An alanine at the end of a helix offers an antibody little more than a methyl group and a stretch of backbone. Yet one sits at the center of this site on a ParE-like toxin domain-containing protein, the target for a series of antibody Fv mutants.

Target: MKPRIPKKISAKAEVVLCAYRAGQAKPHRTYQHKYLTLPITPWWRYLSKDDGTTWRLMSHETYNGEIKKYYGR

Starting Fv: VH: QVQLVQSGAEVKKPGASVKVSCKASGYTFKDQAIHWVRQAPGQGLEWMGYIYAKSGYTKYAQNFQDRVTMTRDTSISTAYMELSRLRSDDTAVYYCARLSPDLGSGALGYWGQGTTVTVSS VL: DIVMSQSPSSLSASVGDRVTITCKSSQSLYFSNDGKNYLAWYQQKPGKSPKLLIYWASTRQSGVPDRFSGSGSGTDFTLTISSLQPEDFATYYCQQSYDGVTFGQGTKLEIK

The predicted pose of the binder on its target:
Amino acid sequence: MKPRIPKKISAKAEVVLCAYRAGQAKPHRTYQHKYLTLPITPWWRYLSKDDGTTWRLMSHETYNGEIKKYYGR
Amino acid sequence: QVQLVQSGAEVKKPGASVKVSCKASGYTFKDQAIHWVRQAPGQGLEWMGYIYAKSGYTKYAQNFQDRVTMTRDTSISTAYMELSRLRSDDTAVYYCARLSPDLGSGALGYWGQGTTVTVSS
Amino acid sequence: DIVMSQSPSSLSASVGDRVTITCKSSQSLYFSNDGKNYLAWYQQKPGKSPKLLIYWASTRQSGVPDRFSGSGSGTDFTLTISSLQPEDFATYYCQQSYDGVTFGQGTKLEIK
């Protein structure tokens, strides 16, 4: 069962993504993998693993897990 | 390849409105914003705002907030800029523009050919 | 709004000269989280749309000749043309995208 994203979070996230697509939002780089991220609230973020081509909206907890993943070698 | 083709020149009287179109091709229109920039004769460039094509979300420069309306029609890949209550100092070339492929820079890499709007009595 | 001031407003130079144009912002354009300066340079010839030359202060747009370079950080930026060519006769604009969009007033470059 996947968690539902609150309506107010989805609306705020759309504004942030629109600003990014318009060159008006400055993404941050994650430390380990240099992914792009856009903060929505303290508890919700966008993450892009492909330099801003695609974006996944996720909770702060999910985000912390995604940015720390080890892909073996 | 990316192309932005604008509507033709307009002559207007003070107090009227003008609506300029910008037809996009060579990319997925709804994935990008269209910016509008104008240039009065002999003057520099002035940013007016943007519309994000997918959602229709707009942000306007403060100087134009009460007079500008930006819209789009995704079925024909076209953005519109309407300026109301025209004054003689709105006489300018109006450009639409799109970001360069490096979206994070905020740099405008693709420009329409410009639309001359002349406001005179 | 962030004010962008260009210097000089116009200049004349000969083919082969090294030309510098400066741009000063009323606020820093440097974003510490990504290490970028949100500054671009454009060339505009009479009757034509602006052409992007430089973004992120120093990154050359694809297809722009090597003689064009950008430098600077924070509030002070420079466009340099290392060996002026006849086709470089134009007006040059800087642009910030740190907070909204504003352009410098332009620098008109005339070839002697």

Every structure here, and every gain or loss in binding, comes from calculation and has not been checked by experiment. Each mutant is built on and compared with the parent, the best design so far, and its edits are dropped unless it takes over that role. Antibody residues are labelled heavy or light and numbered sequentially along each chain; all others are the target's.

## Mutant 1

Q: Heavy His35 rests against Ala22 and hydrogen-bonds to its backbone, while the backbone of light Gly100 bonds to Gln24. What happens with heavy His35 to Ile and light Gly100 to Leu?

A: The mutant is predicted to bind worse, and its placement is uncertain. Isoleucine cannot supply histidine's hydrogen bond, which may contribute.

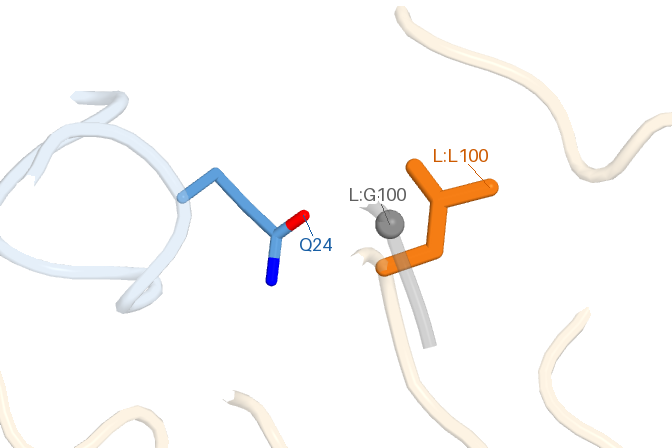
Light Gly100 to Leu beside Gln24, with the old side chain gray, the new one orange and the target blue. The close-ups each come from a single predicted structure, whose polar contacts are dashed; only those that persist from model to model count as bonds in the text.

## Mutant 2

Q: Light Tyr38 lies against Lys26. How does light Tyr38 to Leu fare alongside heavy His35 to Ser, at the Ala22 contact?

A: The calculation strongly disfavors the pair and yields no reliable arrangement. Both side chains shrink and may fall short of their partners.

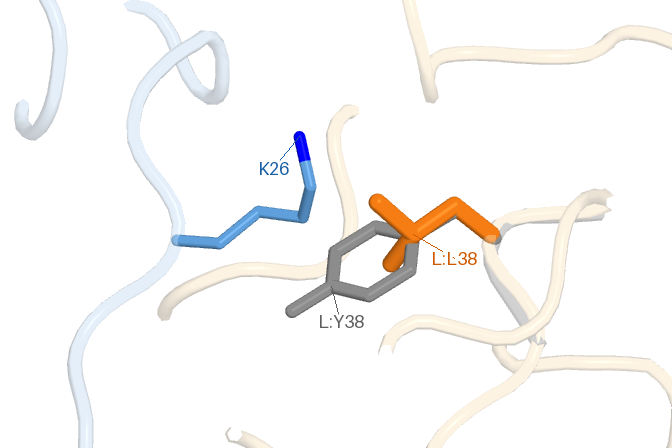
Light Tyr38 to Leu near Lys26, overlaid on the parent's pose.

## Mutant 3

Q: Heavy Tyr52 contacts Cys18 and Arg21, and heavy Gly106 grazes Gly23. What about heavy Tyr52 to Asp with heavy Gly106 to Thr?

A: This is predicted to strengthen binding greatly, and the mutant becomes the parent. The aspartate keeps the Cys18 contact and forms a salt bridge with Arg21, while the threonine settles against Gly23. Heavy Lys54 now meets Arg21 too. These gains apparently outweigh the like charges brought together: the aspartate near Glu14, and the lysine near Arg21.

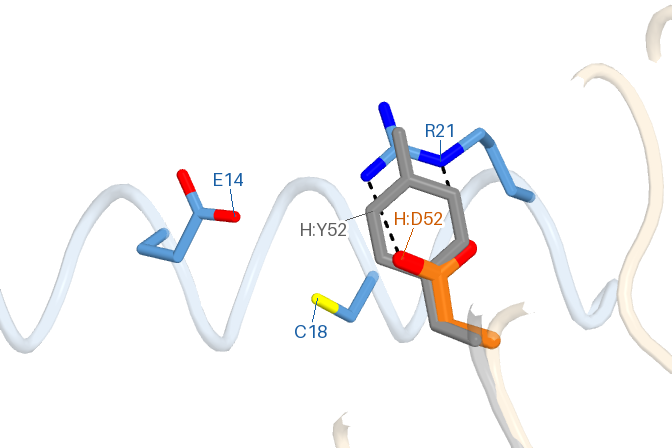
Heavy Tyr52 to Asp with Glu14, Cys18 and Arg21.

## Mutant 4

Q: Heavy Ala33 touches Ala22 and shares a backbone hydrogen bond with Arg21; light Ser97 skims Gly23 and Gln24. What follows from heavy Ala33 to Glu and light Ser97 to Gln?

A: Predicted binding is far weaker, with no dependable model of the complex. The longer side chains may crowd the helix end.

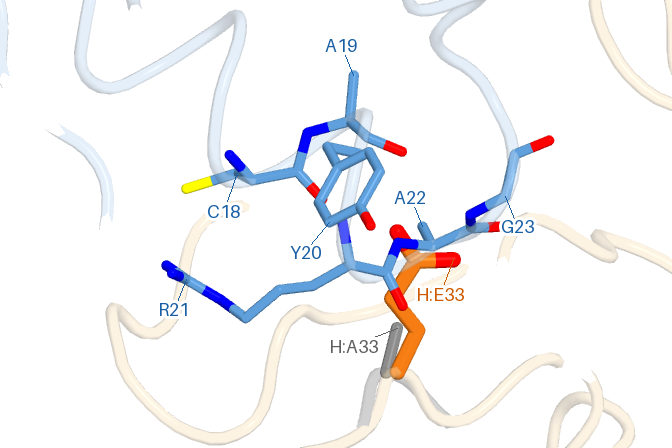
Heavy Ala33 to Glu against Cys18 through Gly23, overlaid on the parent's pose.

## Mutant 5

Q: Heavy Leu103 leans on Tyr20, as heavy Ala33 does on Ala22. How do heavy Ala33 to Gly and heavy Leu103 to Asp perform?

A: Together they are predicted to be very damaging. The antibody cannot be placed with confidence, but losing nonpolar contact at either position is a plausible cost.

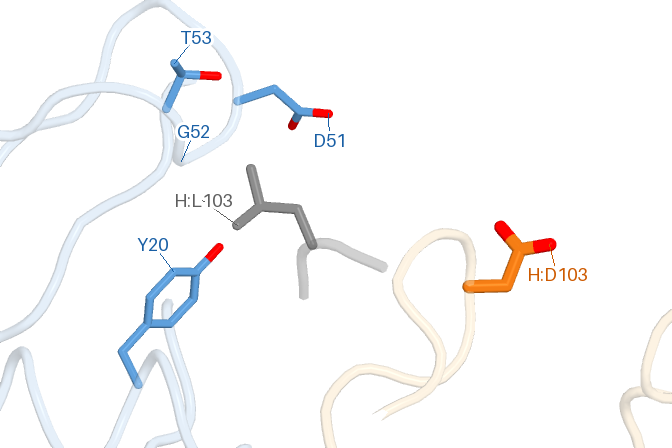
Heavy Leu103 to Asp near the target's Tyr20, Asp51, Gly52 and Thr53, overlaid on the parent's pose.

## Mutant 6

Q: Heavy Tyr57 covers Val15 and Cys18, and light Gly100 bonds to Gln24. What comes of heavy Tyr57 to Arg with light Gly100 to Ile?

A: The calculation disfavors them. The isoleucine keeps the backbone bond, but the arginine loses Val15, and heavy His35 loses its packing against Ala22. A flexible, charged side chain probably suits this nonpolar patch less well.

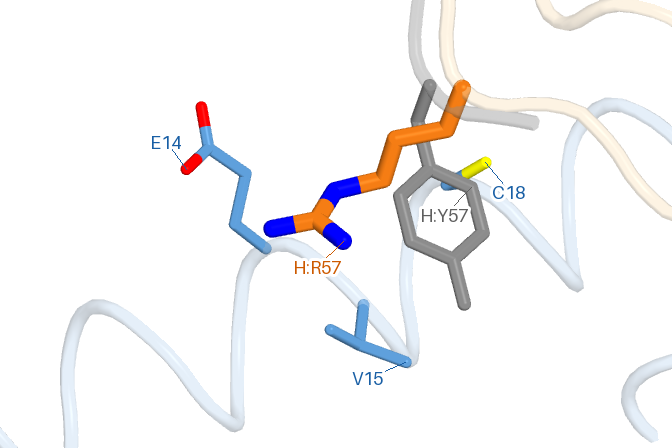
Heavy Tyr57 to Arg with Glu14, Val15 and Cys18.

## Mutant 7

Q: Heavy Tyr50 sits against Ala22 and Gln24, and heavy His35 bonds to the Ala22 backbone. What do heavy His35 to Ile and heavy Tyr50 to Phe do?

A: They are predicted to weaken binding. The phenylalanine adds Cys18 to its contacts, but the isoleucine hardly reaches Ala22, and light Gly100 lets go of Gln24. Extra packing seems not to repay the lost hydrogen bonds.

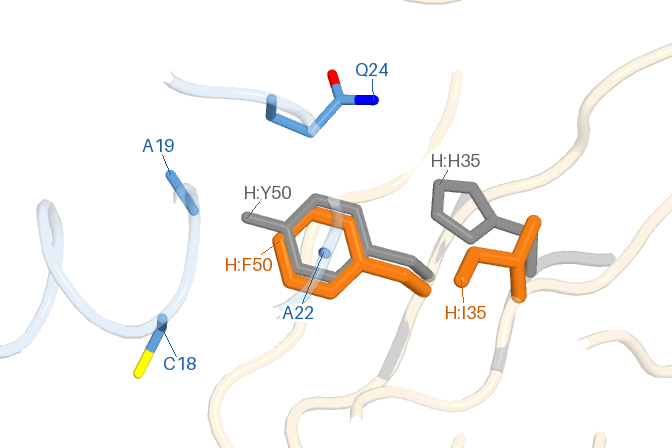
Heavy Tyr50 to Phe and heavy His35 to Ile around Cys18, Ala19, Ala22 and Gln24.

## Mutant 8

Q: Heavy Leu99 contacts Ala22 and Gly23, while light Asn33 touches and hydrogen-bonds to His28. What about heavy Leu99 to Asn with light Asn33 to Gln?

A: The pair is predicted to be advantageous, and both edits pass into the new parent. Each new residue makes only glancing contact. However, heavy Thr106 trades packing against Gly23 for hydrogen bonds to the Ala22 and Gly23 backbone, and heavy Leu103 reaches Arg21. The benefit may therefore come indirectly, through the heavy CDR3 loop.

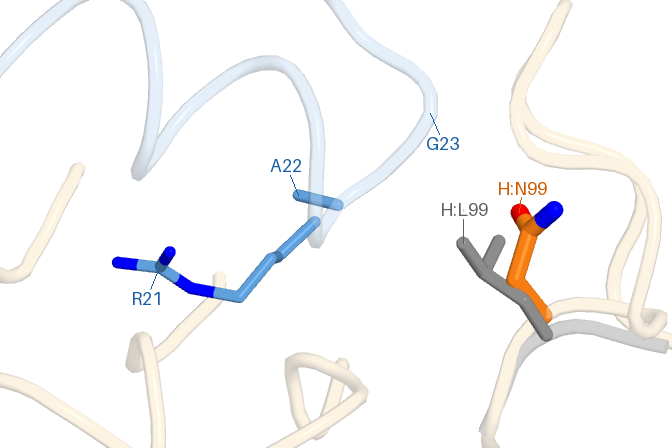
Heavy Leu99 to Asn with Arg21, Ala22 and Gly23.

## Mutant 9

Q: Heavy Tyr57 spans Val15 and Cys18, and heavy Ser105 brushes Gly23. How do heavy Tyr57 to Trp and heavy Ser105 to Val compare?

A: This mutant is predicted to bind worse. Both positions keep the same partners, so the contacts do not explain the result.

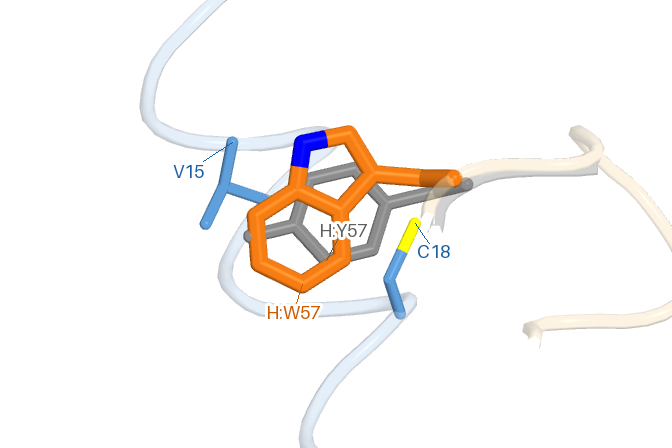
Heavy Tyr57 to Trp with Val15 and Cys18.

## Mutant 10

Q: Heavy Asp52 touches Cys18 and pairs with Arg21; light Phe31 rests on Lys26. What happens with heavy Asp52 to Tyr and light Phe31 to Tyr?

A: Computed binding weakens sharply, although light Tyr31 gains a hydrogen bond to the Lys26 backbone. Heavy Tyr52 still touches Arg21, but the salt bridge disappears, as do Arg21's contacts with heavy Ala33 and heavy Lys54. Together with mutant 3, this suggests that the aspartate matters.

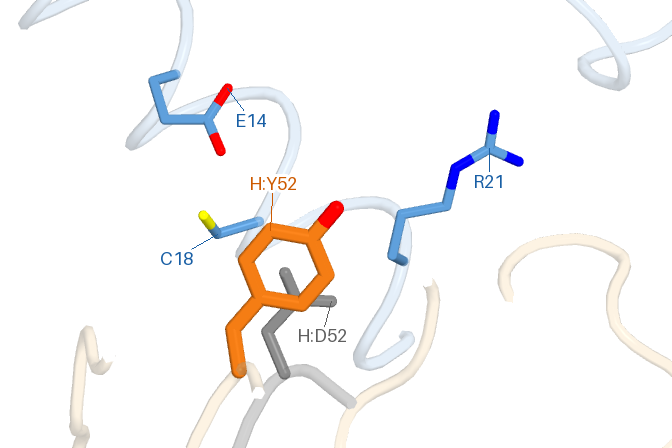
Heavy Asp52 to Tyr with Glu14, Cys18 and Arg21.

## Mutant 11

Q: Heavy Tyr50 meets Ala22 and Gln24, and heavy Tyr57 meets Val15 and Cys18. What is the effect of heavy Tyr50 to Leu plus heavy Tyr57 to Asn?

A: It is predicted to be highly damaging, and no trustworthy pose emerges. Removing both rings probably strips away much of the surface that meets the helix.

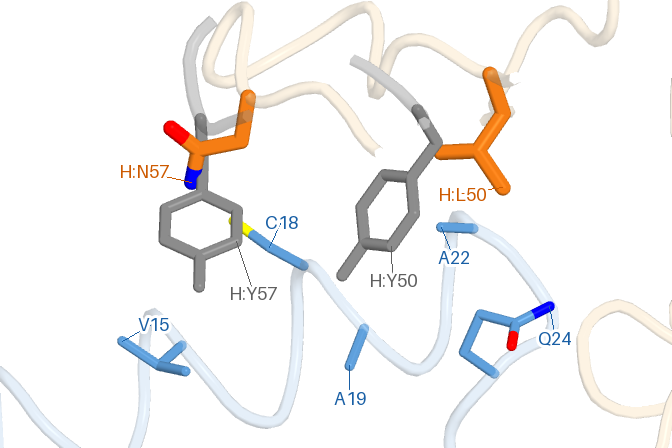
Heavy Tyr50 to Leu and heavy Tyr57 to Asn with Val15, Cys18, Ala22 and Gln24.

## Mutant 12

Q: Light Val101 just reaches Gln24. How does light Val101 to Leu fare with heavy Tyr57 to Ile, over Val15 and Cys18?

A: The combination is strongly disfavored by the calculation. The isoleucine exchanges Val15 for Glu14, and the leucine stays marginal. Heavy Asn99 gains contact with Ala22, but heavy Thr106 loses its bonds to the Ala22 and Gly23 backbone, a likely part of the penalty.

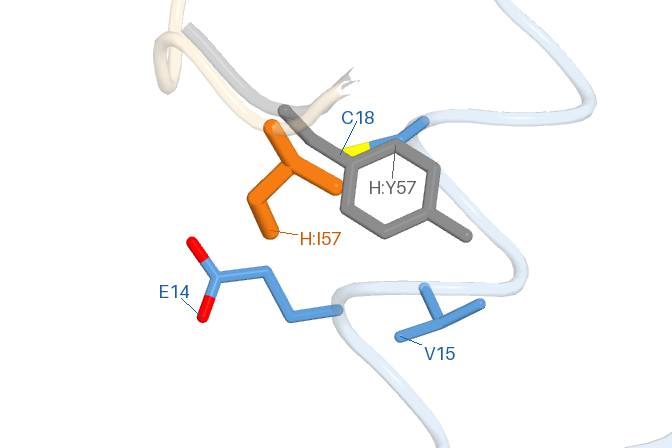
Heavy Tyr57 to Ile with Glu14, Val15 and Cys18.

## Mutant 13

Q: Light Gln33 and light Val101 make faint contact with His28 and Gln24, respectively. What about light Gln33 to His and light Val101 to Gln?

A: The mutant is predicted to bind far worse. The histidine and light Phe31 both press against His28, while the new glutamine skims Ala22 and Gln24. Heavy Thr106 again loses its bonds to the target backbone, which appear to be worth more than packing at His28.

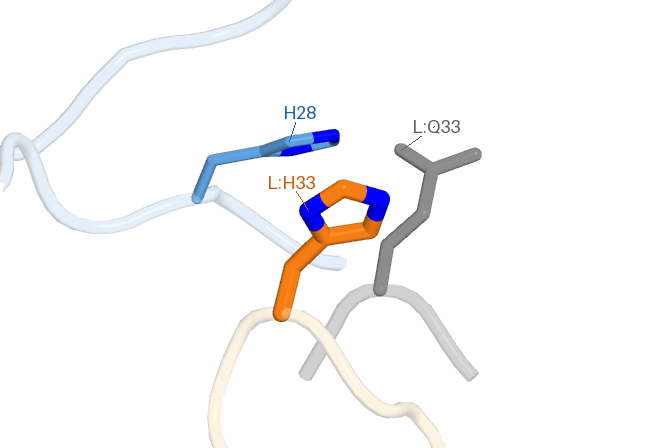
Light Gln33 to His beside His28.

## Mutant 14

Q: Heavy Leu103 lies across Tyr20 and Arg21, and heavy Thr106 hydrogen-bonds to Ala22, Gly23 and Gln24. What follows from heavy Leu103 to Gly and heavy Thr106 to Gly?

A: These edits are predicted to weaken binding. Heavy Gly103 only grazes Pro27, and heavy Gly106 keeps just the backbone-to-backbone bond with Gly23. Either missing side chain could account for the decline.

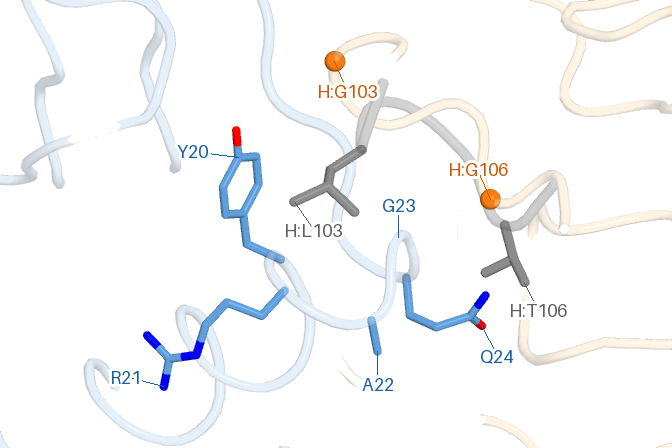
Heavy Thr106 to Gly and heavy Leu103 to Gly along Tyr20 through Gln24.

## Mutant 15

Q: Light Tyr98 holds Lys26 through packing and a backbone hydrogen bond; heavy Tyr50 touches Ala22 and Gln24. How do heavy Tyr50 to Trp and light Tyr98 to Gln perform?

A: They are predicted to be tolerated, with essentially no change, so the parent stays. The tryptophan adds Cys18 and Ala19, perhaps offsetting the lost packing against Lys26 and the lost bond from light Gly100 to Gln24.

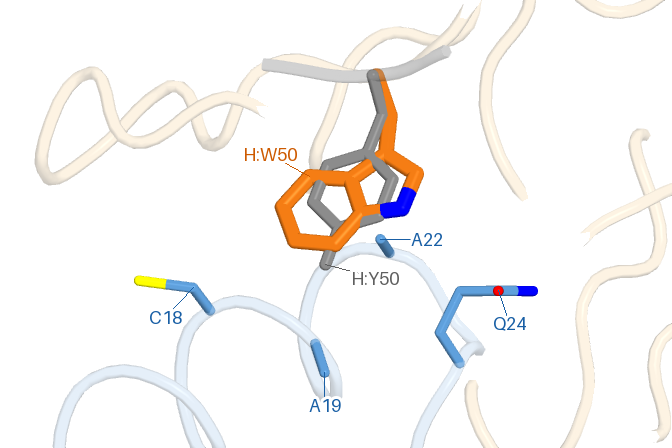
Heavy Tyr50 to Trp with Cys18, Ala19, Ala22 and Gln24.

## Mutant 16

Q: With heavy Tyr57 on Val15 and Cys18, and light Tyr98 on Lys26, what do heavy Tyr57 to Leu and light Tyr98 to Glu bring?

A: The calculation disfavors this pair. The glutamate keeps the backbone bond and forms a salt bridge with Lys26, but packing there and at Val15 is lost. A new charge pair may not repay that, since charges must shed water to meet.

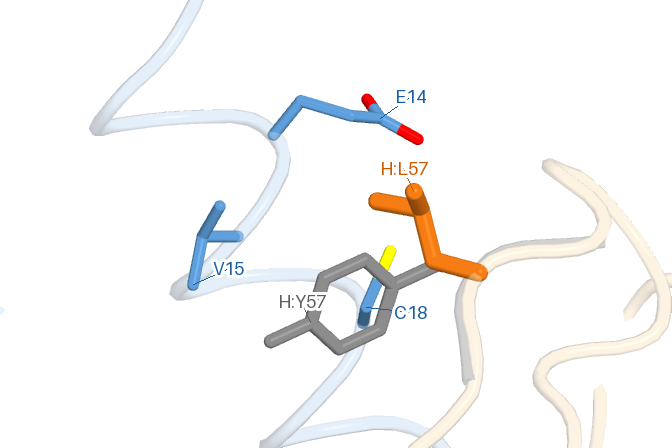
Heavy Tyr57 to Leu with Glu14, Val15 and Cys18.

## Mutant 17

Q: Heavy Gln32 brushes Arg21, and heavy Leu103 contacts Tyr20 and Arg21. What happens with heavy Gln32 to Tyr and heavy Leu103 to Gly?

A: Weaker binding is predicted. The tyrosine scarcely meets Arg21, and the glycine retains only a trace of contact with Tyr20. As in mutant 14, losing the leucine is a plausible cause.

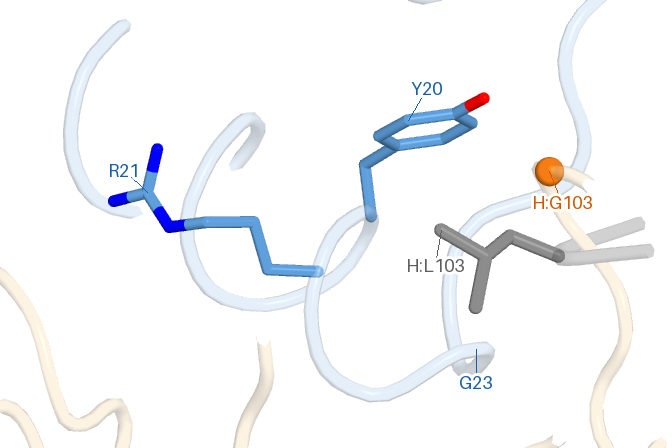
Heavy Leu103 to Gly with Tyr20, Arg21 and Gly23.

## What this target wants

The best design overall is mutant 8, which has a confidently modelled interface and is predicted to bind far better than the start. It carries heavy Tyr52 to Asp, heavy Leu99 to Asn, heavy Gly106 to Thr and light Asn33 to Gln.

Final Fv: VH: QVQLVQSGAEVKKPGASVKVSCKASGYTFKDQAIHWVRQAPGQGLEWMGYIDAKSGYTKYAQNFQDRVTMTRDTSISTAYMELSRLRSDDTAVYYCARNSPDLGSTALGYWGQGTTVTVSS VL: DIVMSQSPSSLSASVGDRVTITCKSSQSLYFSQDGKNYLAWYQQKPGKSPKLLIYWASTRQSGVPDRFSGSGSGTDFTLTISSLQPEDFATYYCQQSYDGVTFGQGTKLEIK

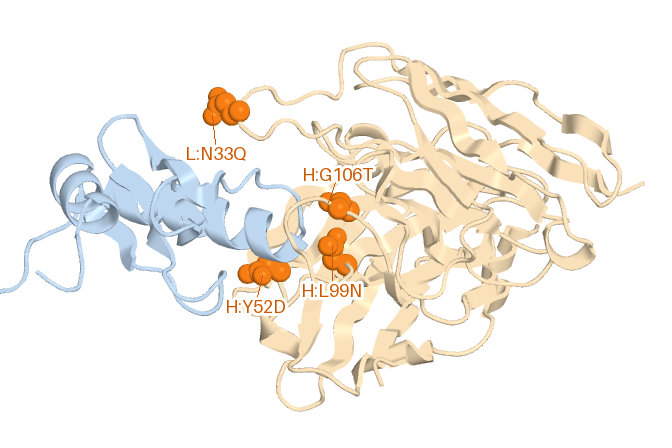
The final complex, with the target pale blue, the antibody pale orange and side chains that differ from the start as orange spheres.

Because edits came in pairs, preferences at single positions are inferences. The predictions favor polar partners for the backbone at the helix end: heavy His35 for Ala22, and heavy Thr106 for Ala22 and Gly23, with small heavy Ala33 alongside. They also favor an acid, heavy Asp52, facing Arg21.

Around that center, they favor nonpolar heavy Leu103 across Tyr20 and Arg21, an aromatic ring at heavy position 50, and tyrosine at heavy position 57 over Val15 and Cys18. In the model, light Phe31, light Tyr38 and light Tyr98 surround Lys26, while the backbone of light Gly100 holds Gln24.

The calculations argue against replacing heavy Ala33, heavy His35, heavy Tyr57 or heavy Leu103, since every mutant that did so was disfavored. They also discourage adding contacts at Lys26 or His28 at the expense of the Arg21 salt bridge or the hydrogen bonds to the central backbone.